Minibinder design against a Streptomyces BetR domain-containing protein

An arginine in the first helix is the lone positive charge at the binding site of this Streptomyces BetR domain-containing protein. The rest is mostly a leucine-rich surface with polar and acidic residues around it.

Target sequence: MSSLSGRLRASIAAVMFQTGQTQRDLALVLGVTQGQVSRRQTGTASWSLQDCEVLAAHWGIDPLDLLAGPTQATEALPAREQTS

Starting binder, 93 residues: MKERRREILREIAEDLIDYLASGEKVKDEATLNLIFRVIDELYEEGFEEEGLRVAEALLKAMPSPEEREKNKDFPIDPETVERFVERRKEEAQ

Computed backbone of the complex, before any changes:
């Protein structure tokens, strides 16, 4: 398992937490099943660079910030993505 | 790019090398363009050794000539990547 997949997983989890988005939401965005998202989120499967591009565009952030880790990813979120 | 983001760029480079070395093939243009962008930014920031390592890993992750012949719809031209890598190799010398 590459460290890229692990860092990307942490970033996606952090953004999901901060935005309140669910595995179902990501499944719709990615065009995959919720089970496929669940396996990626738990580390049973790997997040891909294509997943990174799609999710970054969805959240309006630079895909490099997603690759950089959870701190950079959450700091990159636009104000409109705040919860509440 | 600020100093913190320069350091993170180098971490991304190492992670990309591991990802590409894992046997994952680059099969779509968006992924290729992201990797090219990382390589270009590494060179711009003076991390040419890291940039070259990513570029060489990318070349190894391209589809083989046999895979290209079987699938004419492959969106990625390995010769373009090969020329890019050779150019960067010469710049790092």
């Amino acid at each position: 398992m590459s460290s890229l997949s692990g860092r990307l997983r942490a970033s996606i989890a952090a953004v999901m937490f901060q935005t309140g988005q669910t595995q179902r939401d990501l499944a719709l965005v990615l065009g995959v099943t919720q089970g496929q998202v669940s396996r990626r989120q738990t580390g049973t499967a790997s997040w891909s660079l294509q997943d990174c591009e799609v999710l970054a565009a969805h959240w309006g952030i630079d895909p490099l910030d997603l690759l950089a880790g959870p701190t950079q990813a959450t700091e990159a979120l636009p104000a409109r993505e705040q919860t509440s | 790019m600020k100093e913190r983001r320069r350091e993170i760029l180098r971490e991304i480079a190492e992670d990309l090398i591991d990802y590409l070395a894992s046997g994952e093939k680059v099969k779509d243009e968006a992924t290729l363009n992201l990797i090219f962008r990382v390589i270009d930014e590494l060179y711009e920031e003076g991390f040419e050794e890291e940039g070259l390592r990513v570029a060489e890993a990318l070349l190894k992750a391209m589809p083989s000539p046999e895979e290209r012949e079987k699938n004419k719809d492959f969106p990625i031209d390995p010769e373009t990547v090969e020329r890019f890598v050779e150019r960067r190799k010469e710049e790092a010398q």

All structures and binding changes here were computed, and none was observed experimentally. Each step made several swaps in the incumbent, the best design so far, and they were carried forward only if the variant beat it. Swaps always refer to the binder, and the residues they touch belong to the target.

Step 1. The swaps were aspartate 15 to isoleucine, threonine 31 to phenylalanine and leucine 34 to valine. Asp15 had hydrogen-bonded to Ser3, touched Leu4 and formed a salt bridge with Arg7; Thr31 had met Leu49, and Leu34 had met Glu53, Pro63 and Leu64. This form was predicted to grip the target far less tightly. It had no reliable pose, possibly because both contact helices changed shape at once.

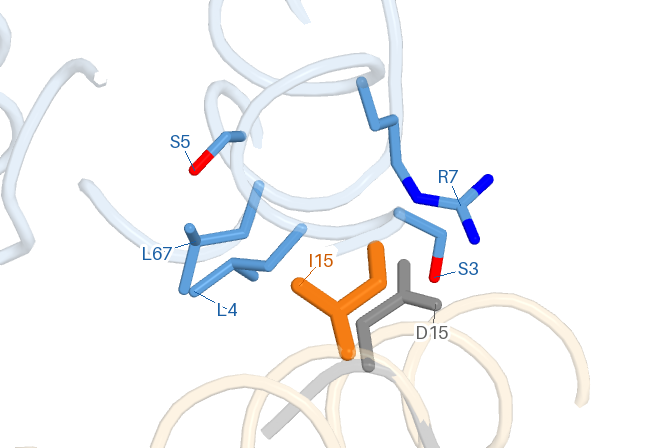
Aspartate 15 to isoleucine, laid onto the earlier pose near Ser3, Leu4 and Arg7, with the old side chain gray, the new orange and target residues blue. Dashes in these pictures mark polar contacts in a single prediction; the text counts only contacts that most of the models share.

Step 2. Isoleucine 8 to asparagine and glutamate 11 to arginine changed residues resting on Ala68 and Gln72 and pairing with Arg7, respectively. Aspartate 28 to asparagine, just reaching Gln50, and arginine 37 to alanine, bridged to Asp62, came too. With these swaps, affinity was expected to hold about steady. Both salt bridges vanished and Arg11 faced a like charge, but Asn28 hydrogen-bonded to Gln50 and the binder's Arg4 paired with Glu75, perhaps compensating.

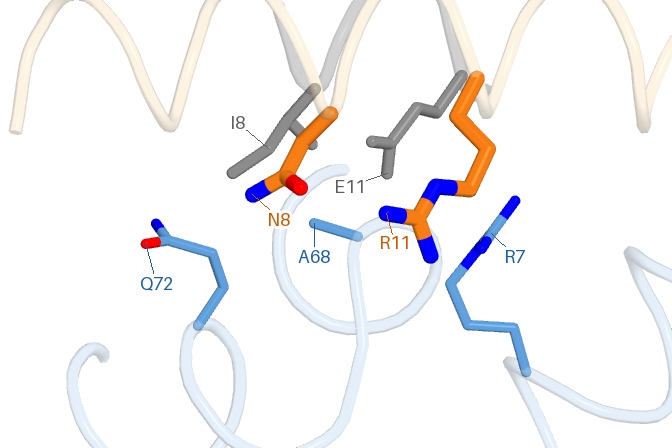
Isoleucine 8 to asparagine and glutamate 11 to arginine, with Arg7, Ala68 and Gln72.

Step 3. Tyrosine 19 to phenylalanine, leucine 34 to phenylalanine and arginine 37 to lysine altered contacts with Leu4 and Leu49, the Pro63 patch, and Asp62, respectively. Against the incumbent, the predicted advantage lay heavily with the incumbent. No dependable pose emerged; a ring at 34 may have been too bulky.

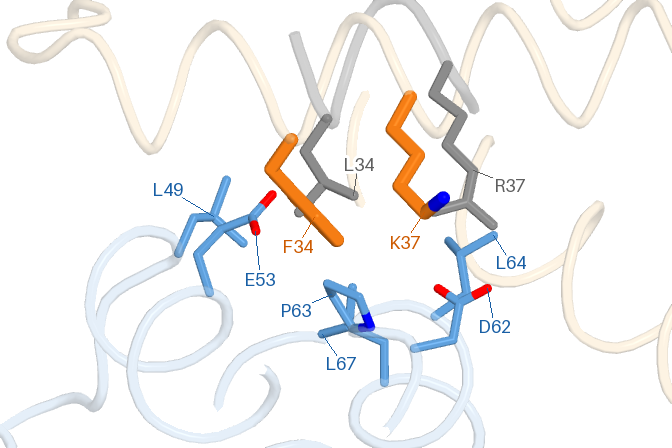
Leucine 34 to phenylalanine and arginine 37 to lysine, with Asp62, Pro63 and Leu64.

Step 4. Glutamate 11 to aspartate shortened Arg7's partner. Alanine 30 to phenylalanine, threonine 31 to tyrosine and isoleucine 35 to phenylalanine put rings where the binder had brushed Glu53, leaned on Leu49 and brushed Leu49. Of variant and incumbent, neither was the better predicted binder. Phe30 lay against Glu53 and Pro63 and Tyr31 against Leu49, suggesting room for rings here, while Asp11 scarcely reached Arg7.

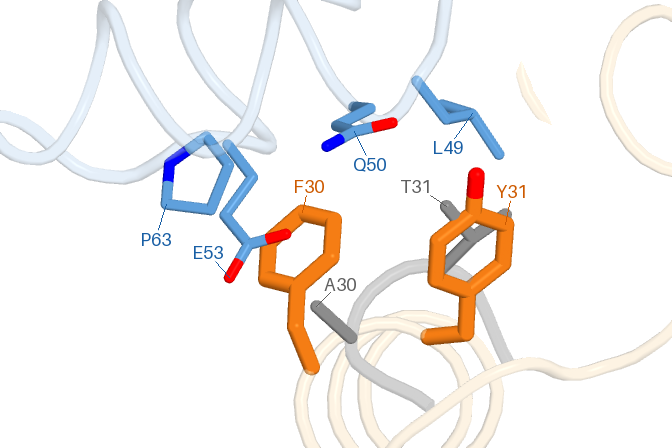
Threonine 31 to tyrosine and alanine 30 to phenylalanine, with Leu49, Glu53 and Pro63.

Step 5. Arginine 4 to isoleucine, aspartate 15 to serine and leucine 34 to phenylalanine replaced a faint Gln72 contact, a partner of Arg7 and the residue over Pro63. The variant was predicted to lose much affinity. It could not be placed confidently, again with Phe34, though serine may also have been too short to cover Leu4.

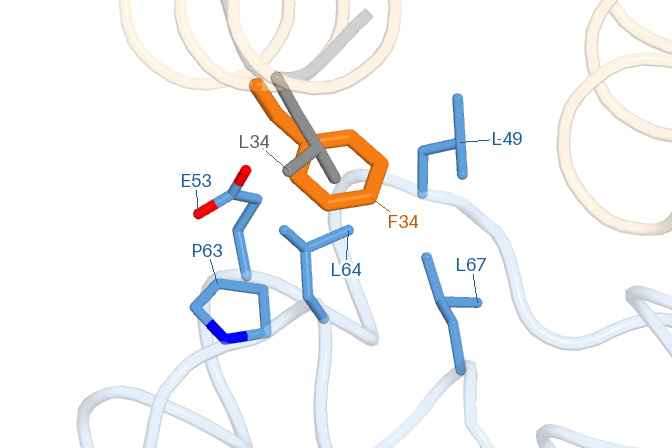
Leucine 34 to phenylalanine, with Glu53, Pro63 and Leu64.

Step 6. The swaps were isoleucine 12 to leucine (on Leu67 and Ala68), aspartate 15 to alanine (on Ser3, Leu4 and Arg7), leucine 16 to valine (on Leu49) and lysine 60 to alanine (no contact). This form's modelled grip was far looser. Its pose was uncertain; reshaping three contacts on one helix probably spoiled the fit.

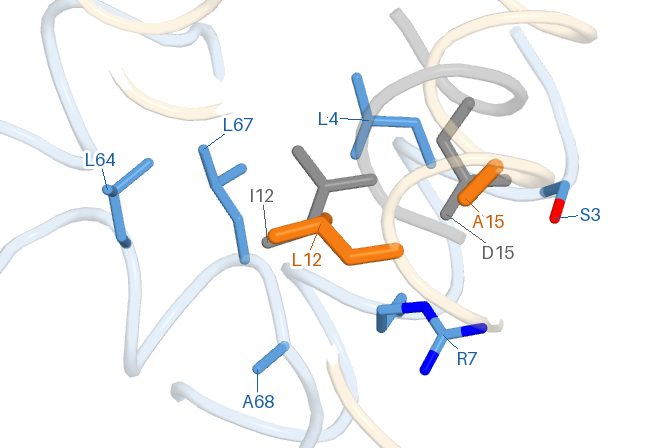
Aspartate 15 to alanine and isoleucine 12 to leucine, with Leu4, Arg7 and Leu67.

Step 7. Arginine 4 to leucine, tyrosine 19 to glutamate and arginine 37 to tyrosine changed residues grazing Gln72, covering Leu4 and Leu49, and pairing with Asp62. Affinity was expected to stay roughly level. The binder's Leu4 made no lasting contact and Glu19 left both leucines. Tyr37 hydrogen-bonded to Asp62 and still touched Leu64, apparently standing in for arginine.

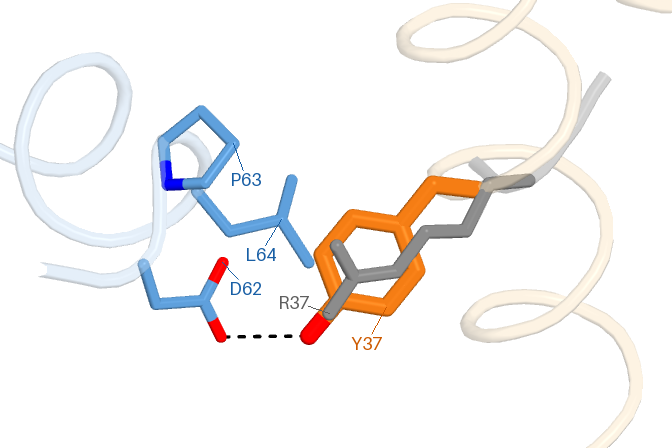
Arginine 37 to tyrosine, with Asp62 and Leu64.

Step 8. The swaps were isoleucine 8 to leucine (on Ala68 and Gln72), glutamate 11 to tyrosine (paired with Arg7), tyrosine 19 to phenylalanine (on Leu4 and Leu49) and valine 38 to isoleucine (grazing Leu64). Against the incumbent, the prediction was a near tie. Leu8 and Phe19 kept the old contacts, so the hydroxyl at 19 seemed dispensable. Tyr11 let go of Arg7, while Ile38 settled on Leu64.

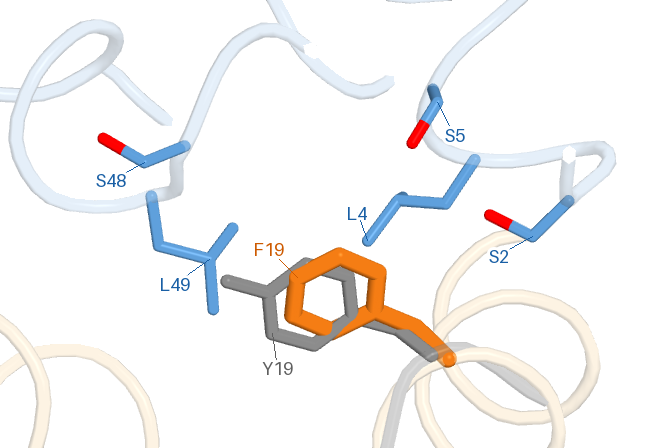
Tyrosine 19 to phenylalanine, with Leu4 and Leu49.

Step 9. Aspartate 15 to leucine and leucine 34 to isoleucine revisited the residues over Ser3, Leu4 and Arg7 and over Glu53, Pro63 and Leu64; glutamate 48 to lysine lay outside the interface. Of the two designs, the variant was by far the better predicted binder, and it became the incumbent. Leu15 lay against the same three residues without polar bonds, and Ile34 met Leu49 and Pro63. Leucine may cover the target's Leu4 and the hydrocarbon stem of Arg7 without the cost of stripping water from a charge. Shape probably mattered too, given isoleucine in step 1, but no swap was tested alone.

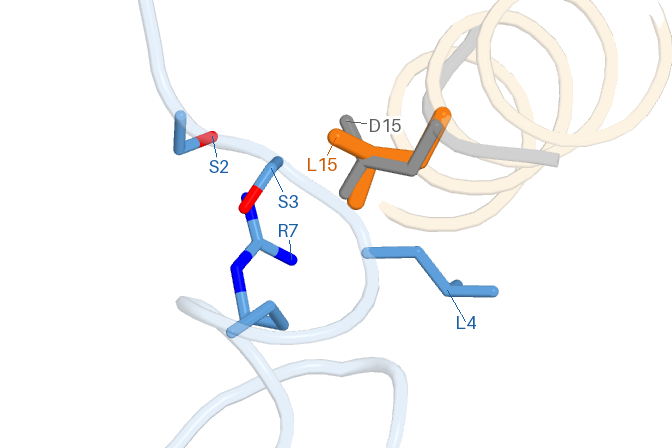
Aspartate 15 to leucine, with Ser3, Leu4 and Arg7.

Step 10. Leucine 15 to aspartate, over Ser3, Leu4 and Arg7, came with two swaps at noncontacting positions, glutamate 50 to proline and lysine 70 to glutamate. The variant was predicted to lose affinity sharply. Asp15 regained its hydrogen bond and salt bridge, suggesting these were worth less than leucine's packing, although proline could also have disrupted the third helix.

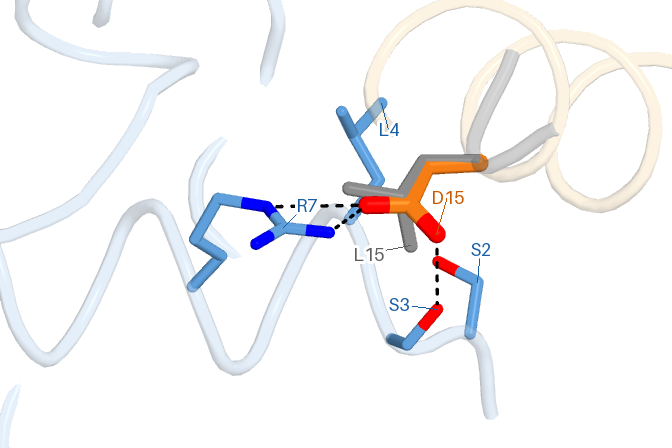
Leucine 15 to aspartate, with Ser3, Leu4 and Arg7.

Step 11. The swaps were arginine 5 to leucine (no contact), glutamate 11 to aspartate (paired with Arg7), leucine 15 to phenylalanine (on Ser3, Leu4 and Arg7) and tyrosine 19 to phenylalanine (on Leu4). This form was modelled as gripping far less tightly. The binder shifted: its Leu5 reached Leu64 and Asp11 held Arg7, but Phe15 kept only Leu4. That ring probably fitted poorly.

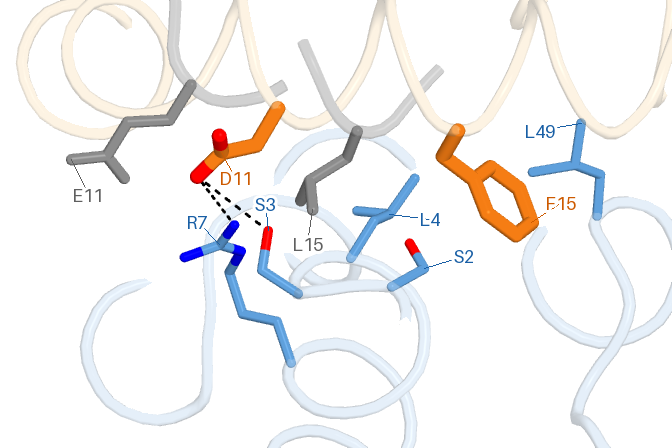
Leucine 15 to phenylalanine and glutamate 11 to aspartate, with Ser3, Leu4 and Arg7.

Step 12. Isoleucine 8 to leucine, isoleucine 12 to lysine and tyrosine 19 to phenylalanine changed the contacts with Ala68 and Gln72, Leu67, and Leu4. With these, affinity was expected to fall steeply. No trustworthy pose was found. Leu8 and Phe19 had been tolerated in step 8, so suspicion fell on Lys12, a charge facing nonpolar Leu67.

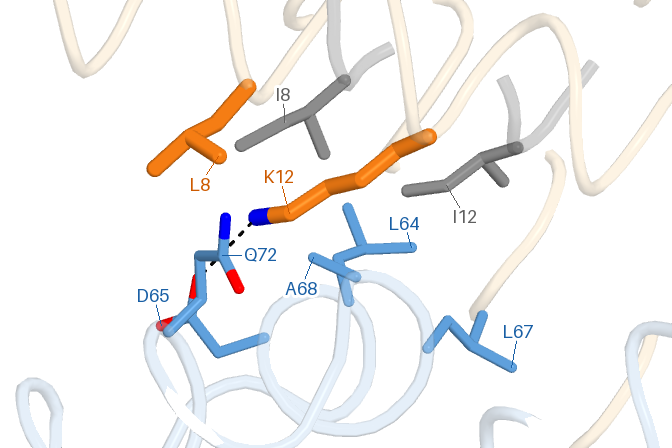
Isoleucine 12 to lysine and isoleucine 8 to leucine, with Leu67, Ala68 and Gln72.

Step 13. Aspartate 18 to glutamate lengthened a residue that had just reached Met1; lysine 2 to serine and glutamate 44 to lysine changed noncontacting positions. Against the incumbent, the predicted advantage went to the variant, which took its place. Glu18 hydrogen-bonded to both the side chain and backbone of Ser3, plausibly thanks to its extra carbon. The binder's Arg5 also engaged Asp65 and Gln72.

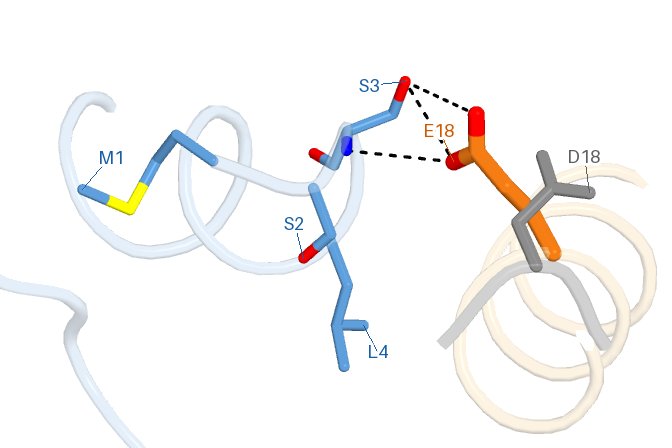
Aspartate 18 to glutamate, with Met1 and Ser3.

Step 14. The swaps were leucine 15 to arginine (on Ser3, Leu4 and Arg7), alanine 30 to glutamine (on Gln50 and Glu53) and glutamate 41 to valine (grazing Leu64). Of the two designs, the incumbent was much the better predicted binder. Gln30 kept its contacts and Val41 met Leu64, but Arg15 sat near Arg7 and Glu18 lost its bonds to Ser3. Charge repulsion was the likely cause.

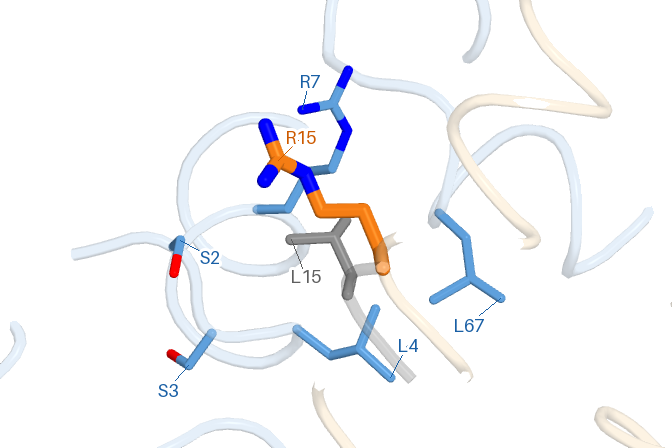
Leucine 15 to arginine, with Ser3, Leu4 and Arg7.

Step 15. The swaps were isoleucine 12 to phenylalanine (on Leu67), leucine 15 to lysine (on Ser3, Leu4 and Arg7), aspartate 28 to leucine (on Gln50) and arginine 37 to tryptophan (on Asp62 and Leu64). The variant was predicted to lose a great deal of affinity. It lacked a convincing pose; bulk at 12 and positive charge near Arg7 were both plausible causes.

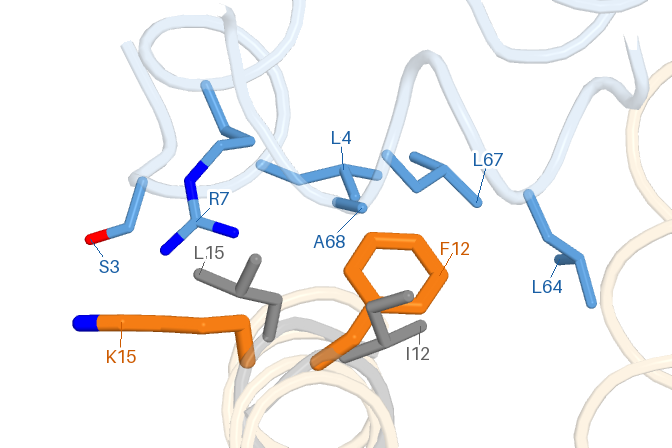
Isoleucine 12 to phenylalanine and leucine 15 to lysine, laid onto the earlier pose near Arg7 and Leu67.

Step 16. Leucine 16 to valine trimmed a residue on Leu4, while isoleucine 17 to leucine, alanine 21 to leucine and glutamate 82 to lysine changed noncontacting positions. This form was predicted to grip more tightly and became the incumbent. Val16 only brushed Leu4, but the binder's Ile34 gained Cys52 and Glu53, and its Ile35 gained Leu49. The swapped residues' own contacts did not explain the gain; the helices may have settled differently.

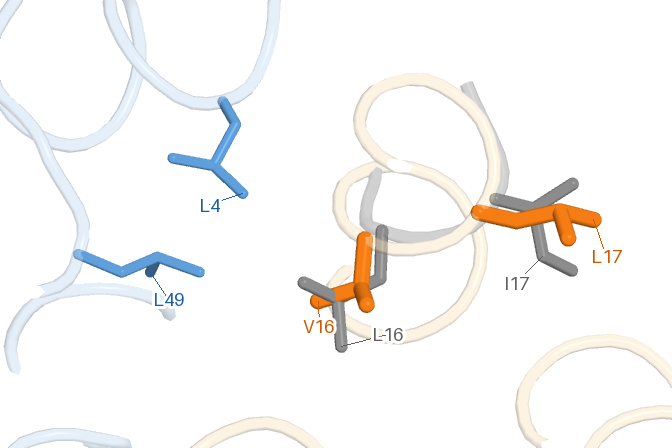
Leucine 16 to valine and isoleucine 17 to leucine, with Leu4 and Leu49.

Step 17. Isoleucine 12 to leucine, on Leu67 and Ala68, came with glutamate 50 to leucine and phenylalanine 74 to tryptophan, neither touching the target. With these, affinity was expected to fall far. Leu12 traded Ala68 for Leu64, and Glu18 lost its bond to the Ser3 backbone. Isoleucine's branching may have fitted better, though the other swaps could have disturbed the fold.

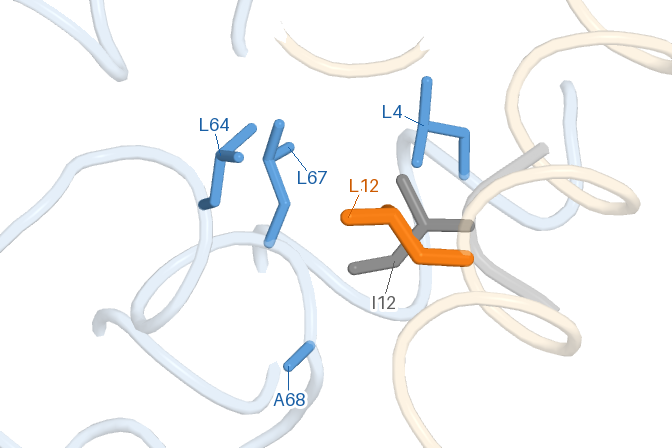
Isoleucine 12 to leucine, with Leu64, Leu67 and Ala68.

The best design carried the swaps of steps 9, 13 and 16. It had a confidently modelled interface and was predicted to bind far better than the start.

Final binder: MSERRREILREIAELVLEYLLSGEKVKDEATLNIIFRVIDELYKEGFKEEGLRVAEALLKAMPSPEEREKNKDFPIDPETVKRFVERRKEEAQ

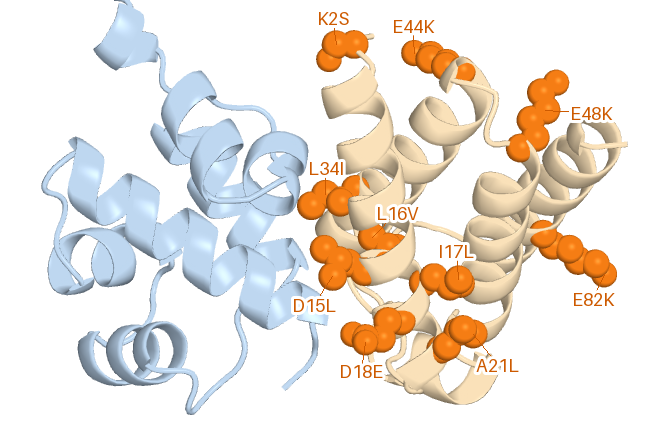
The final complex, target pale blue and binder pale orange, with side chains that differ from the start as orange spheres.

The predictions favored medium-sized aliphatic side chains at the heart of the interface: Ile12 on the target's Leu67 and Ala68, Leu15 on Ser3, Leu4 and Arg7, and Ile34 among Leu49, Cys52, Glu53 and Pro63. At the edge they favored Glu18, long enough to hydrogen-bond to Ser3. Binder positions 8, 19, 30, 31 and 35 added packing but accepted substitutes, as did the salt-bridging Glu11 and Arg37.

Since swaps came in groups, the warnings are inferences. The predictions argued against replacing Ile12, against charged, tiny, aromatic or beta-branched residues at 15, and against valine or phenylalanine at 34. Beside the target's Arg7, they favored a well-fitting leucine at 15 over a second salt bridge.